The target is a DUF6894 domain-containing protein from an unclassified Methylobacterium.

Target sequence, whose residues carry no prefix: MADPGTAAGAKLRLYFDLTDGQTILRDEEGVEVTDLDHALAEADAVLGELHGYEVGWSLVIRDQAGAVLAQLPVRP

Starting antibody Fv, with heavy (H:) and light (L:) chains each numbered sequentially: VH: QVQLQQSGAELVRPGTSVKISCKASGYSFTSYMIGWVKQRPGHGLEWIGDIFPYNDFINYNEKFKGKATLTADTSSSTAYMQLSSLTSEDSAVYFCATPTLDGDYWGQGTTLTVSS VL: DIQMTQSSSSFSVSLGDRTTITCKASEDILYFLAWFQQKPGNAPRLLISGADTLHTGVPSRFSGSGSGKDYTLSITSLQTEDVATYYCQQNSKLPPTFGGGTKLEIK

Predicted structure:
């Protein structure tokens, strides 16, 4: 998404879902981030707090259209 | 100038396999998922699956599990889709596509014709 | 799977007119709805994401609206370059699914 007024400081809203391939725990609100690195840092923070999830779960980063930009397994 | 360049049209016999390539340039290939879409005349668009080249995580539409196999080669920045046990139902145009933060990019399409 | 239904397969419209294309989901997809334009021989082109957000470079005569299960794409002041097939897509649940498409033609 282009910011028509400025190039700097643009915000993105990305969505951080959890899934095991059958169940989807949707992030309905989303998180404002400044870029993909910020989104990955947010993802790493969430992954570090996800204790008790079994193998097969992953974190899915989506854009506003719902397109999956990245997918990271939750813990080995 | 992001580009997804797909391999050329294929004419193949039923029961065989085909491997379609999608070579990416102009962006970081490993940073984004890349997906595959089937289009048959009169049947619209169907999502087949996607792959994250960084870690090879793959999602398949259950309809295409066993039919399609997705791989990615980071050294050549190329995604591949193999279609197996081909039938006339597999005749279609196949697109690769990558939704990125900077844009939504699609390959030019690869026409597959499975003839008996 | 979530079914996406576009009730009209084609419309004939006059240049300069306003038209709308509708898309209905079989279940609530919130706002995870995109609209694509496709011309013969080309790949689809993203027009709108998040139901109402215009993609960069898309003319402002395109707009989207809707919520829940019901969504619309509006084109005001139809131009010749708008002759195409339009698809909606949900990406609320895997697998993402597309509507059957709506072809716009000039009267």
């Amino acid at each position: 998404m282009a910011d028509p007024g400025t190039a700097a400081g643009a915000k993105l809203r990305l969505y951080f879902d959890l899934t095991d391939g059958q169940t989807i725990l949707r992030d309905e609100e989303g998180v404002e981030v400044t870029d993909l690195d910020h989104a990955l840092a947010e993802a790493d923070a969430v992954l570090g707090e996800l204790h008790g999830y079994e193998v097969g779960w992953s974190l899915v980063i989506r854009d506003q259209a719902g397109a999956v930009l990245a997918q990271l397994p939750v813990r080995p | 100038q992001v580009q997804l360049q797909q391999s050329g049209a294929e004419l193949v016999r039923p029961g065989t396999s085909v491997k379609i390539s999608c070579k990416a340039s102009g962006y970081s290939f490993t940073s984004y998922m890349i997906g595959w879409v089937k289009q048959r005349p009169g049947h619209g668009l169907e999502w087949i699956g996607d792959i994250f080249p960084y870690n090879d995580f793959i999602n398949y539409n259950e309809k295409f599990k066993g039919k399609a196999t997705l791989t990615a080669d980071t050294s050549s920045s190329t995604a591949y889709m193999q279609l197996s046990s081909l039938t006339s139902e597999d005749s279609a145009v196949y697109f690769c596509a990558t939704p990125t933060l900077d844009g939504d990019y699609w390959g030019q399409g690869t026409t597959l014709t499975v003839s008996s | 799977d979530i079914q996406m239904t576009q009730s009209s397969s084609s419309f004939s419209v006059s240049l300069g007119d306003r038209t709308t294309i509708t898309c209905k989901a079989s279940e609530d997809i919130l706002y995870f709805l995109a609209w694509f334009q496709q011309k013969p021989g080309n790949a689809p082109r993203l027009l709108i994401s998040g139901a109402d957000t215009l993609h960069t470079g898309v003319p402002s005569r395109f707009s989207g609206s809707g919520s829940g299960k019901d969504y619309t794409l509006s084109i005001t002041s139809l131009q010749t370059e708008d002759v195409a097939t339009y698809y909606c897509q949900q990406n609320s649940k895997l697998p993402p699914t597309f509507g059957g498409g709506t072809k716009l033609e000039i009267k």

All structures and binding effects described here are predicted by computation, not measured in a laboratory.

## Trial 1: H:M33Y

H:M33, in CDR-H1, lies against the target from V68 to Q71 and forms a backbone-to-backbone hydrogen bond with L69. Is H:M33Y predicted to be enhancing, neutral or detrimental for affinity?

Strongly detrimental. The tyrosine keeps those contacts and adds a hydrogen bond to Q71, while H:P99 gains L69. However, H:N55 and H:N59 lose their bonds to Q71, and H:F57 leaves S58. The bulky ring probably disturbs the neighboring CDR-H2 loop.

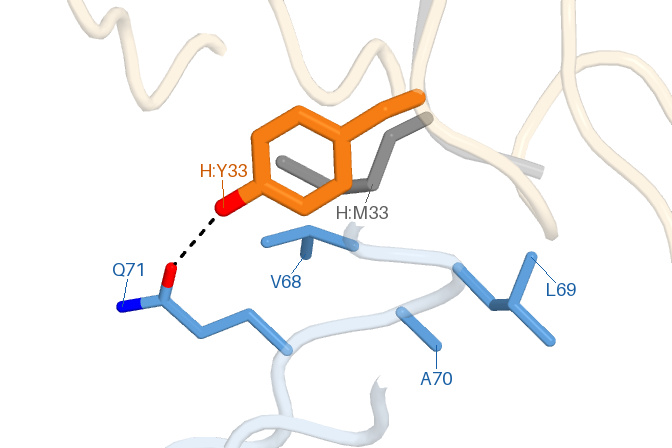
H:M33Y beside target V68 to Q71, with the old side chain gray, the new one orange and target residues blue. The close-ups each come from a single predicted structure, whose polar contacts are dashed; the text follows the consensus of the predictions, so the two can differ.

## Trial 2: H:N59G

H:N59, in CDR-H2, hydrogen-bonds to Q71. True or false: H:N59G would outperform the running best in predicted binding?

False, it would underperform. Glycine makes no lasting contact with the target, and H:M33 no longer packs against L69, nor H:F57 against S58. The asparagine's bond seems to help seat the residues around it.

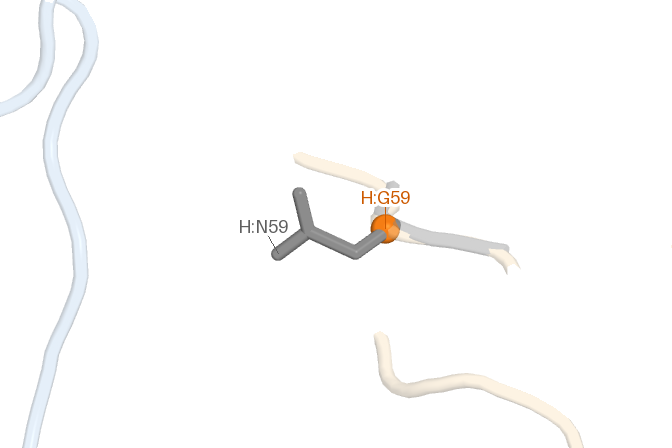
H:N59G, with the old binder overlaid on the new pose and no target residue near enough to draw.

## Trial 3: L:N91H

L:N91, in CDR-L3, bonds to R62 through its backbone, and both touches G66 and hydrogen-bonds to that residue's backbone. Does L:N91H come out better, worse or tied in the prediction?

Far worse. The variant has no reliably modelled pose, so its contacts are unknown. A histidine ring may be too large to stand in for the small amide against this target loop.

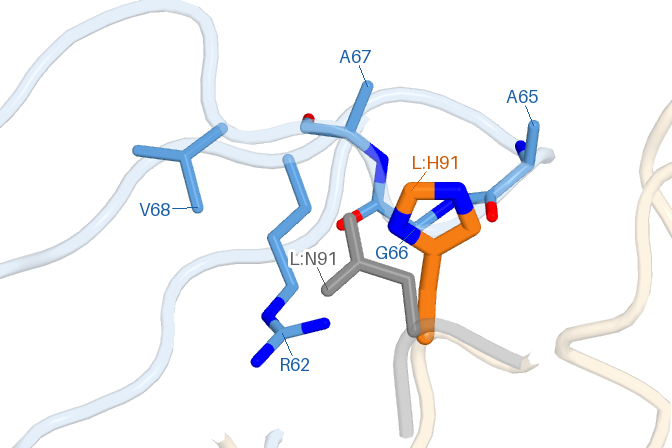
L:N91H overlaid on the earlier design's pose, near target R62 and A65 to V68.

## Trial 4: H:N59F

H:N59F puts an aromatic ring in place of the amide that bonds to Q71. Is the expected effect on affinity enhancing, neutral or detrimental?

Highly detrimental. No trustworthy pose emerges. Like glycine, phenylalanine cannot supply the side-chain hydrogen bond, and its bulk may add crowding.

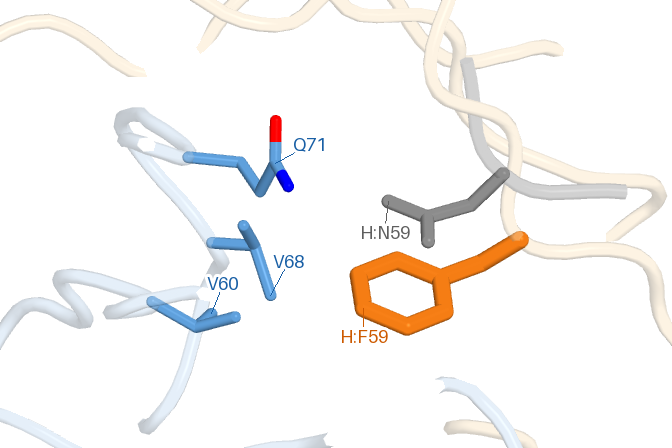
H:N59F with target V60, V68 and Q71.

## Trial 5: H:D50T

H:D50, in CDR-H2, only grazes V68. True or false: H:D50T is predicted to bind better than the running best?

False, it falls far behind. Its placement on the target is uncertain, and the faint original contact does not explain so large a loss. The aspartate may support the shape of the antibody's own loops.

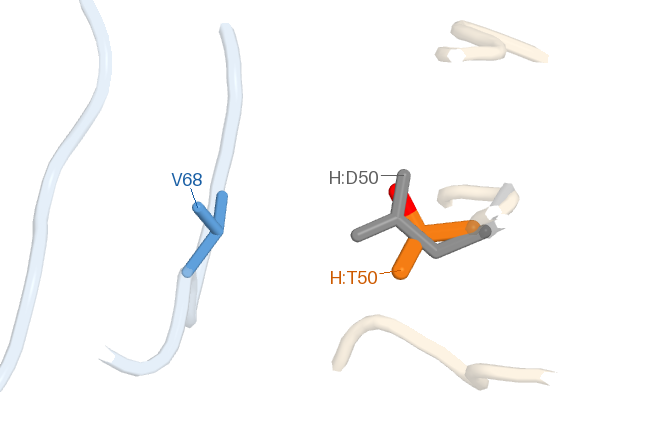
H:D50T overlaid on the earlier design's pose, beside target V68.

## Trial 6: H:N55V

H:N55, in CDR-H2, hydrogen-bonds to the backbone of Q71. Would H:N55V be tagged better, worse or a tie for predicted binding?

Worse. Valine rests against L72 but cannot make the bond. The exposed backbone of this target strand apparently gains more from a polar partner than from a small hydrophobic contact.

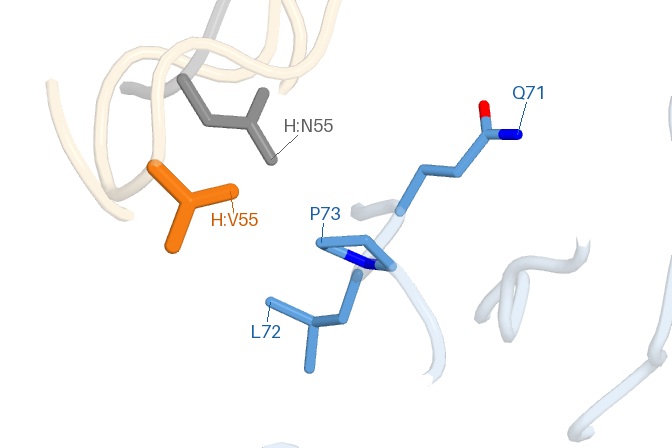
H:N55V with target Q71, L72 and P73.

## Trial 7: H:F52D

The ring of H:F52, in CDR-H2, covers A70, Q71 and L72. Does H:F52D enhance computed affinity, leave it unchanged or harm it?

It harms it severely. The variant cannot be placed with confidence. Aspartate likely gives up the ring's broad packing and brings a charge next to the nonpolar A70 and L72.

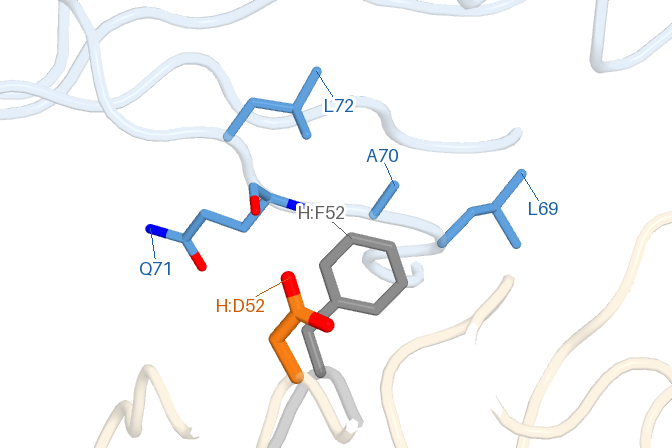
H:F52D overlaid on the earlier design's pose, along target L69 to L72.

## Trial 8: L:G50S

L:G50, in CDR-L2, just brushes A65. True or false: L:G50S would beat the running best in modelled binding?

False, it would do worse. Serine gains a hydrogen bond to the backbone of A65, but L:N91 loses its bond to the backbone of G66. Even a small side chain here may shift how the light chain meets the target loop.

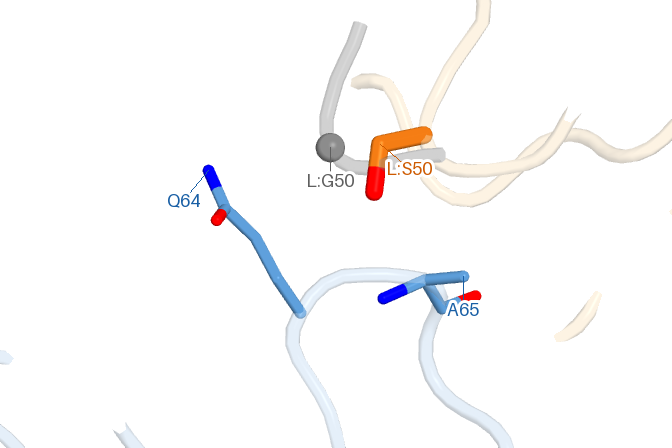
L:G50S with target Q64 and A65.

## Trial 9: H:Y32D

H:Y32, in CDR-H1, leans on L36 in a target helix and L69 in a strand. Is H:Y32D predicted to be better, worse or tied?

Worse. Aspartate scarcely reaches either leucine. A short, charged side chain is probably a poor substitute for an aromatic ring over this hydrophobic patch.

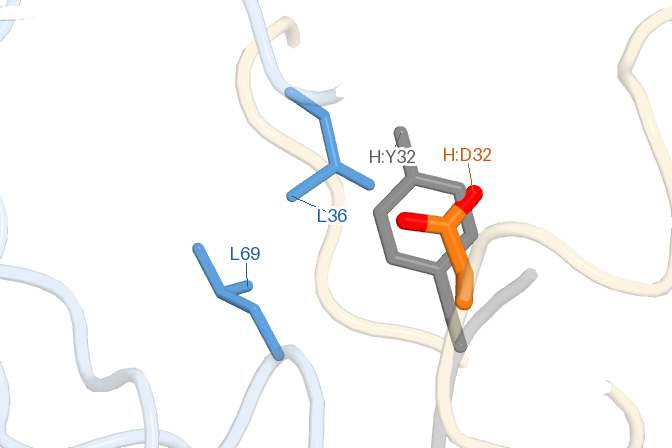
H:Y32D with target L36 and L69.

## Trial 10: L:F32M

L:F32, in CDR-L1, sits against R26 and G66. How is L:F32M expected to affect affinity: is it enhancing, neutral or detrimental?

Enhancing, and this variant becomes the running best. Methionine stays against R26 and adds no new contact, so the contacts alone do not explain the gain. Its flexible chain may fit beside the arginine more easily than a rigid ring.

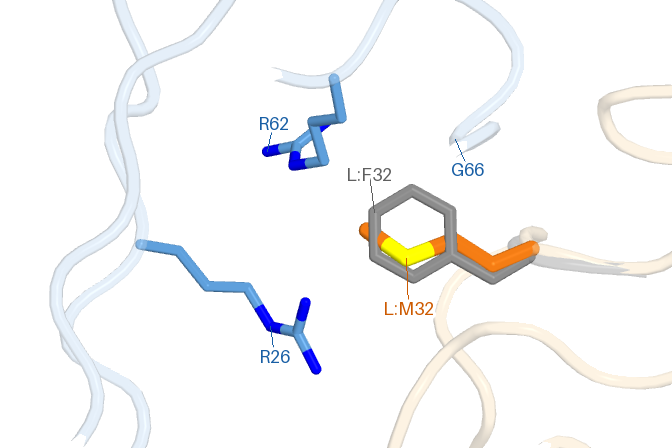
L:F32M near target R26, R62 and G66, with the old binder overlaid on the new pose.

## Trial 11: H:M33Y with L:M32 in place

In the running best, H:M33 pairs backbones with L69 and contacts L69, A70 and Q71. True or false: H:M33Y would outperform this design in predicted binding?

False, it would underperform badly. This time there is no dependable pose. Losses in both backgrounds suggest that the site accommodates slender methionine more readily than tyrosine.

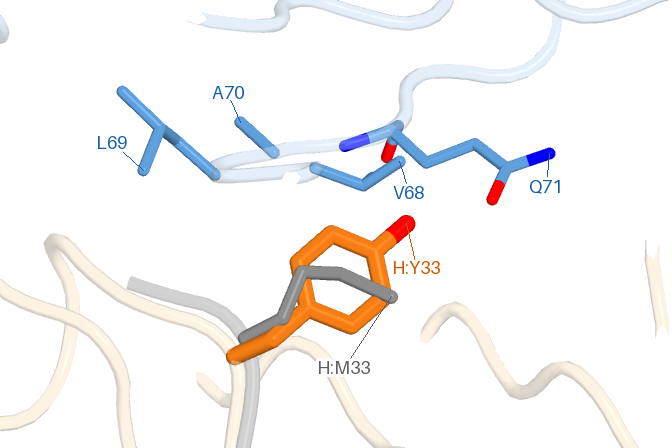
H:M33Y overlaid on the earlier design's pose, beside target V68 to Q71.

## Trial 12: H:F57S

H:F57, in CDR-H2, spans S58, Q71 and P73. Does the prediction make H:F57S better, worse or a tie?

Much worse. Serine retains only the contact with Q71. It is presumably too short to bridge the target's strand residues as the ring does.

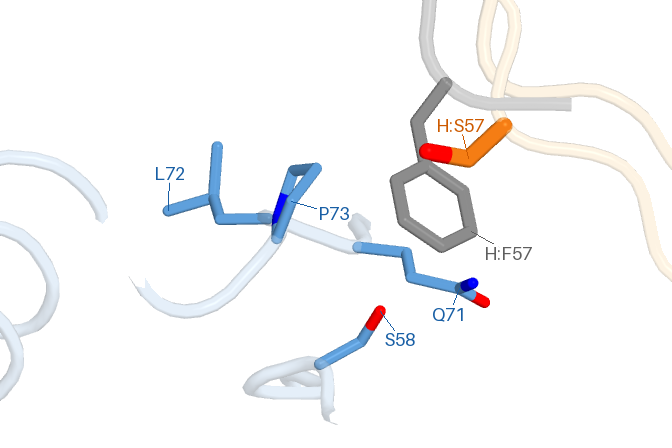
H:F57S with target S58 and Q71 to P73.

## Trial 13: L:G50N

L:G50 still makes only a glancing contact with A65. Is L:G50N enhancing, neutral or detrimental for modelled affinity?

Detrimental. Asparagine bonds to the backbone of Q64, and both it and L:S49 press against A65. Meanwhile L:L30 loses its packing against R26, and L:S92 loses a hydrogen bond to it. As with serine, a local gain seems to come at the cost of the light chain's fit elsewhere.

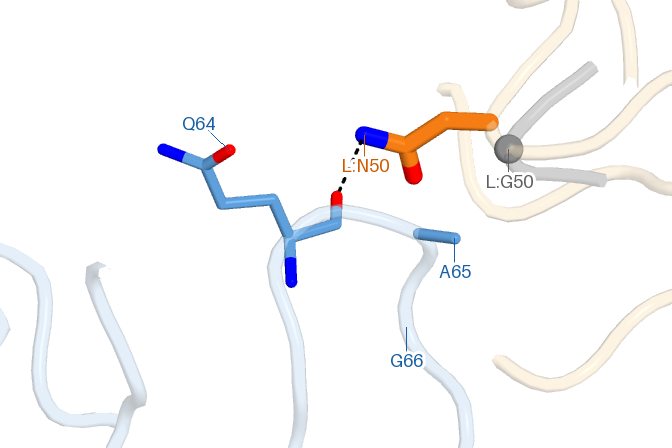
L:G50N with target Q64, A65 and G66.

## Trial 14: L:S92Y

L:S92, in CDR-L3, hydrogen-bonds to R26, including through its backbone. True or false: L:S92Y is expected to bind better than the running best?

True, it would outperform it, and the edit is carried forward alongside L:F32M. Tyrosine gives up the bonds to R26, but lies against I24 while its backbone bonds to R62. Covering the hydrophobic isoleucine, together with the new bond, likely outweighs the loss.

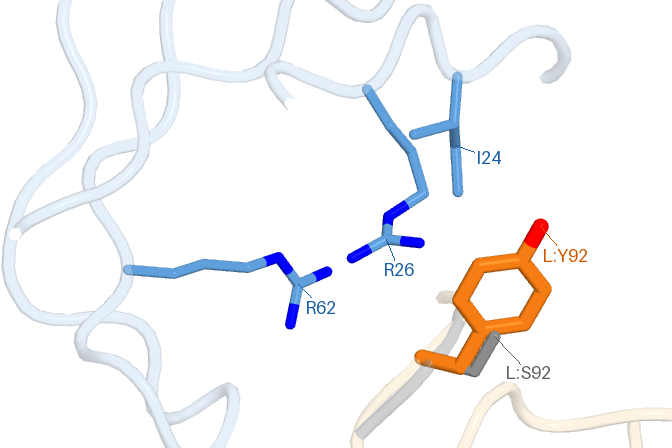
L:S92Y with target I24, R26 and R62.

## Trial 15: L:G50L

L:G50 now forms a backbone-to-backbone hydrogen bond with A65. Is L:G50L better, worse or tied in predicted binding?

Far worse. Leucine touches A65 and G66, and L:S49 gains packing and a hydrogen bond at A65. But the glycine's backbone bond disappears, as does the bond from L:N91 to G66, while L:L30 leaves R26 and H:L101 leaves L36. Serine, asparagine and leucine all lose ground here, suggesting that the close approach to this loop depends on having no side chain.

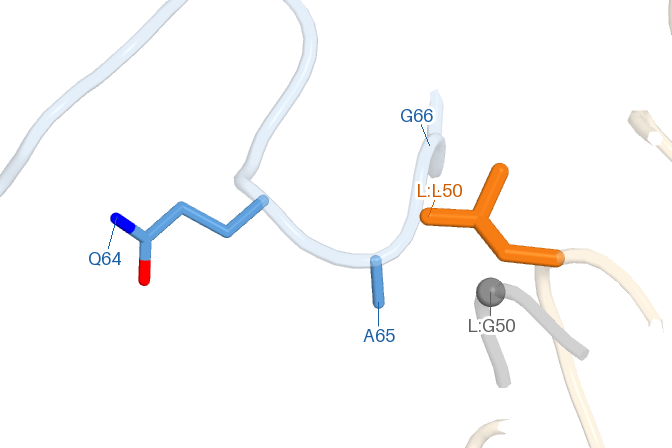
L:G50L with target Q64, A65 and G66.

## The resulting design

The best design overall carries L:F32M and L:S92Y. It is predicted to bind far better than the starting antibody, and its interface is modelled with confidence.

Final sequence: VH: QVQLQQSGAELVRPGTSVKISCKASGYSFTSYMIGWVKQRPGHGLEWIGDIFPYNDFINYNEKFKGKATLTADTSSSTAYMQLSSLTSEDSAVYFCATPTLDGDYWGQGTTLTVSS VL: DIQMTQSSSSFSVSLGDRTTITCKASEDILYMLAWFQQKPGNAPRLLISGADTLHTGVPSRFSGSGSGKDYTLSITSLQTEDVATYYCQQNYKLPPTFGGGTKLEIK

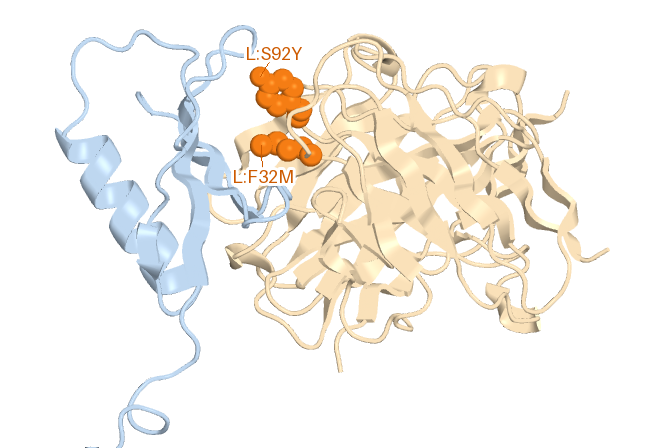
The whole final complex, with the target pale blue, the binder pale orange and the side chains that differ from the start as orange spheres.

## What does this target want from a binder?

Along the target strand from L69 to P73, the predictions favor a slender hydrophobic residue at H:33, whose backbone pairs with L69, and aromatic rings at H:52 and H:57. They also favor asparagines at H:55 and H:59 to bond with Q71. The hydrophobic patch at L36 and L69 is covered by H:Y32 and H:L101, though the leucine's role is untested.

On the light chain, they favor glycine at L:50 against A65 and asparagine at L:91 against G66. Flexible methionine is preferred at L:32, where it meets R26, R62 and G66 in the final model, and tyrosine at L:92 over I24.

The predictions argue against swapping the heavy chain's contacting aromatics for small polar or charged residues, putting rings at H:33, H:59 or L:91, and adding a side chain at L:50. They also favor keeping H:D50, despite its minimal contact. A new hydrogen bond is not enough on its own when the edit costs established contacts elsewhere.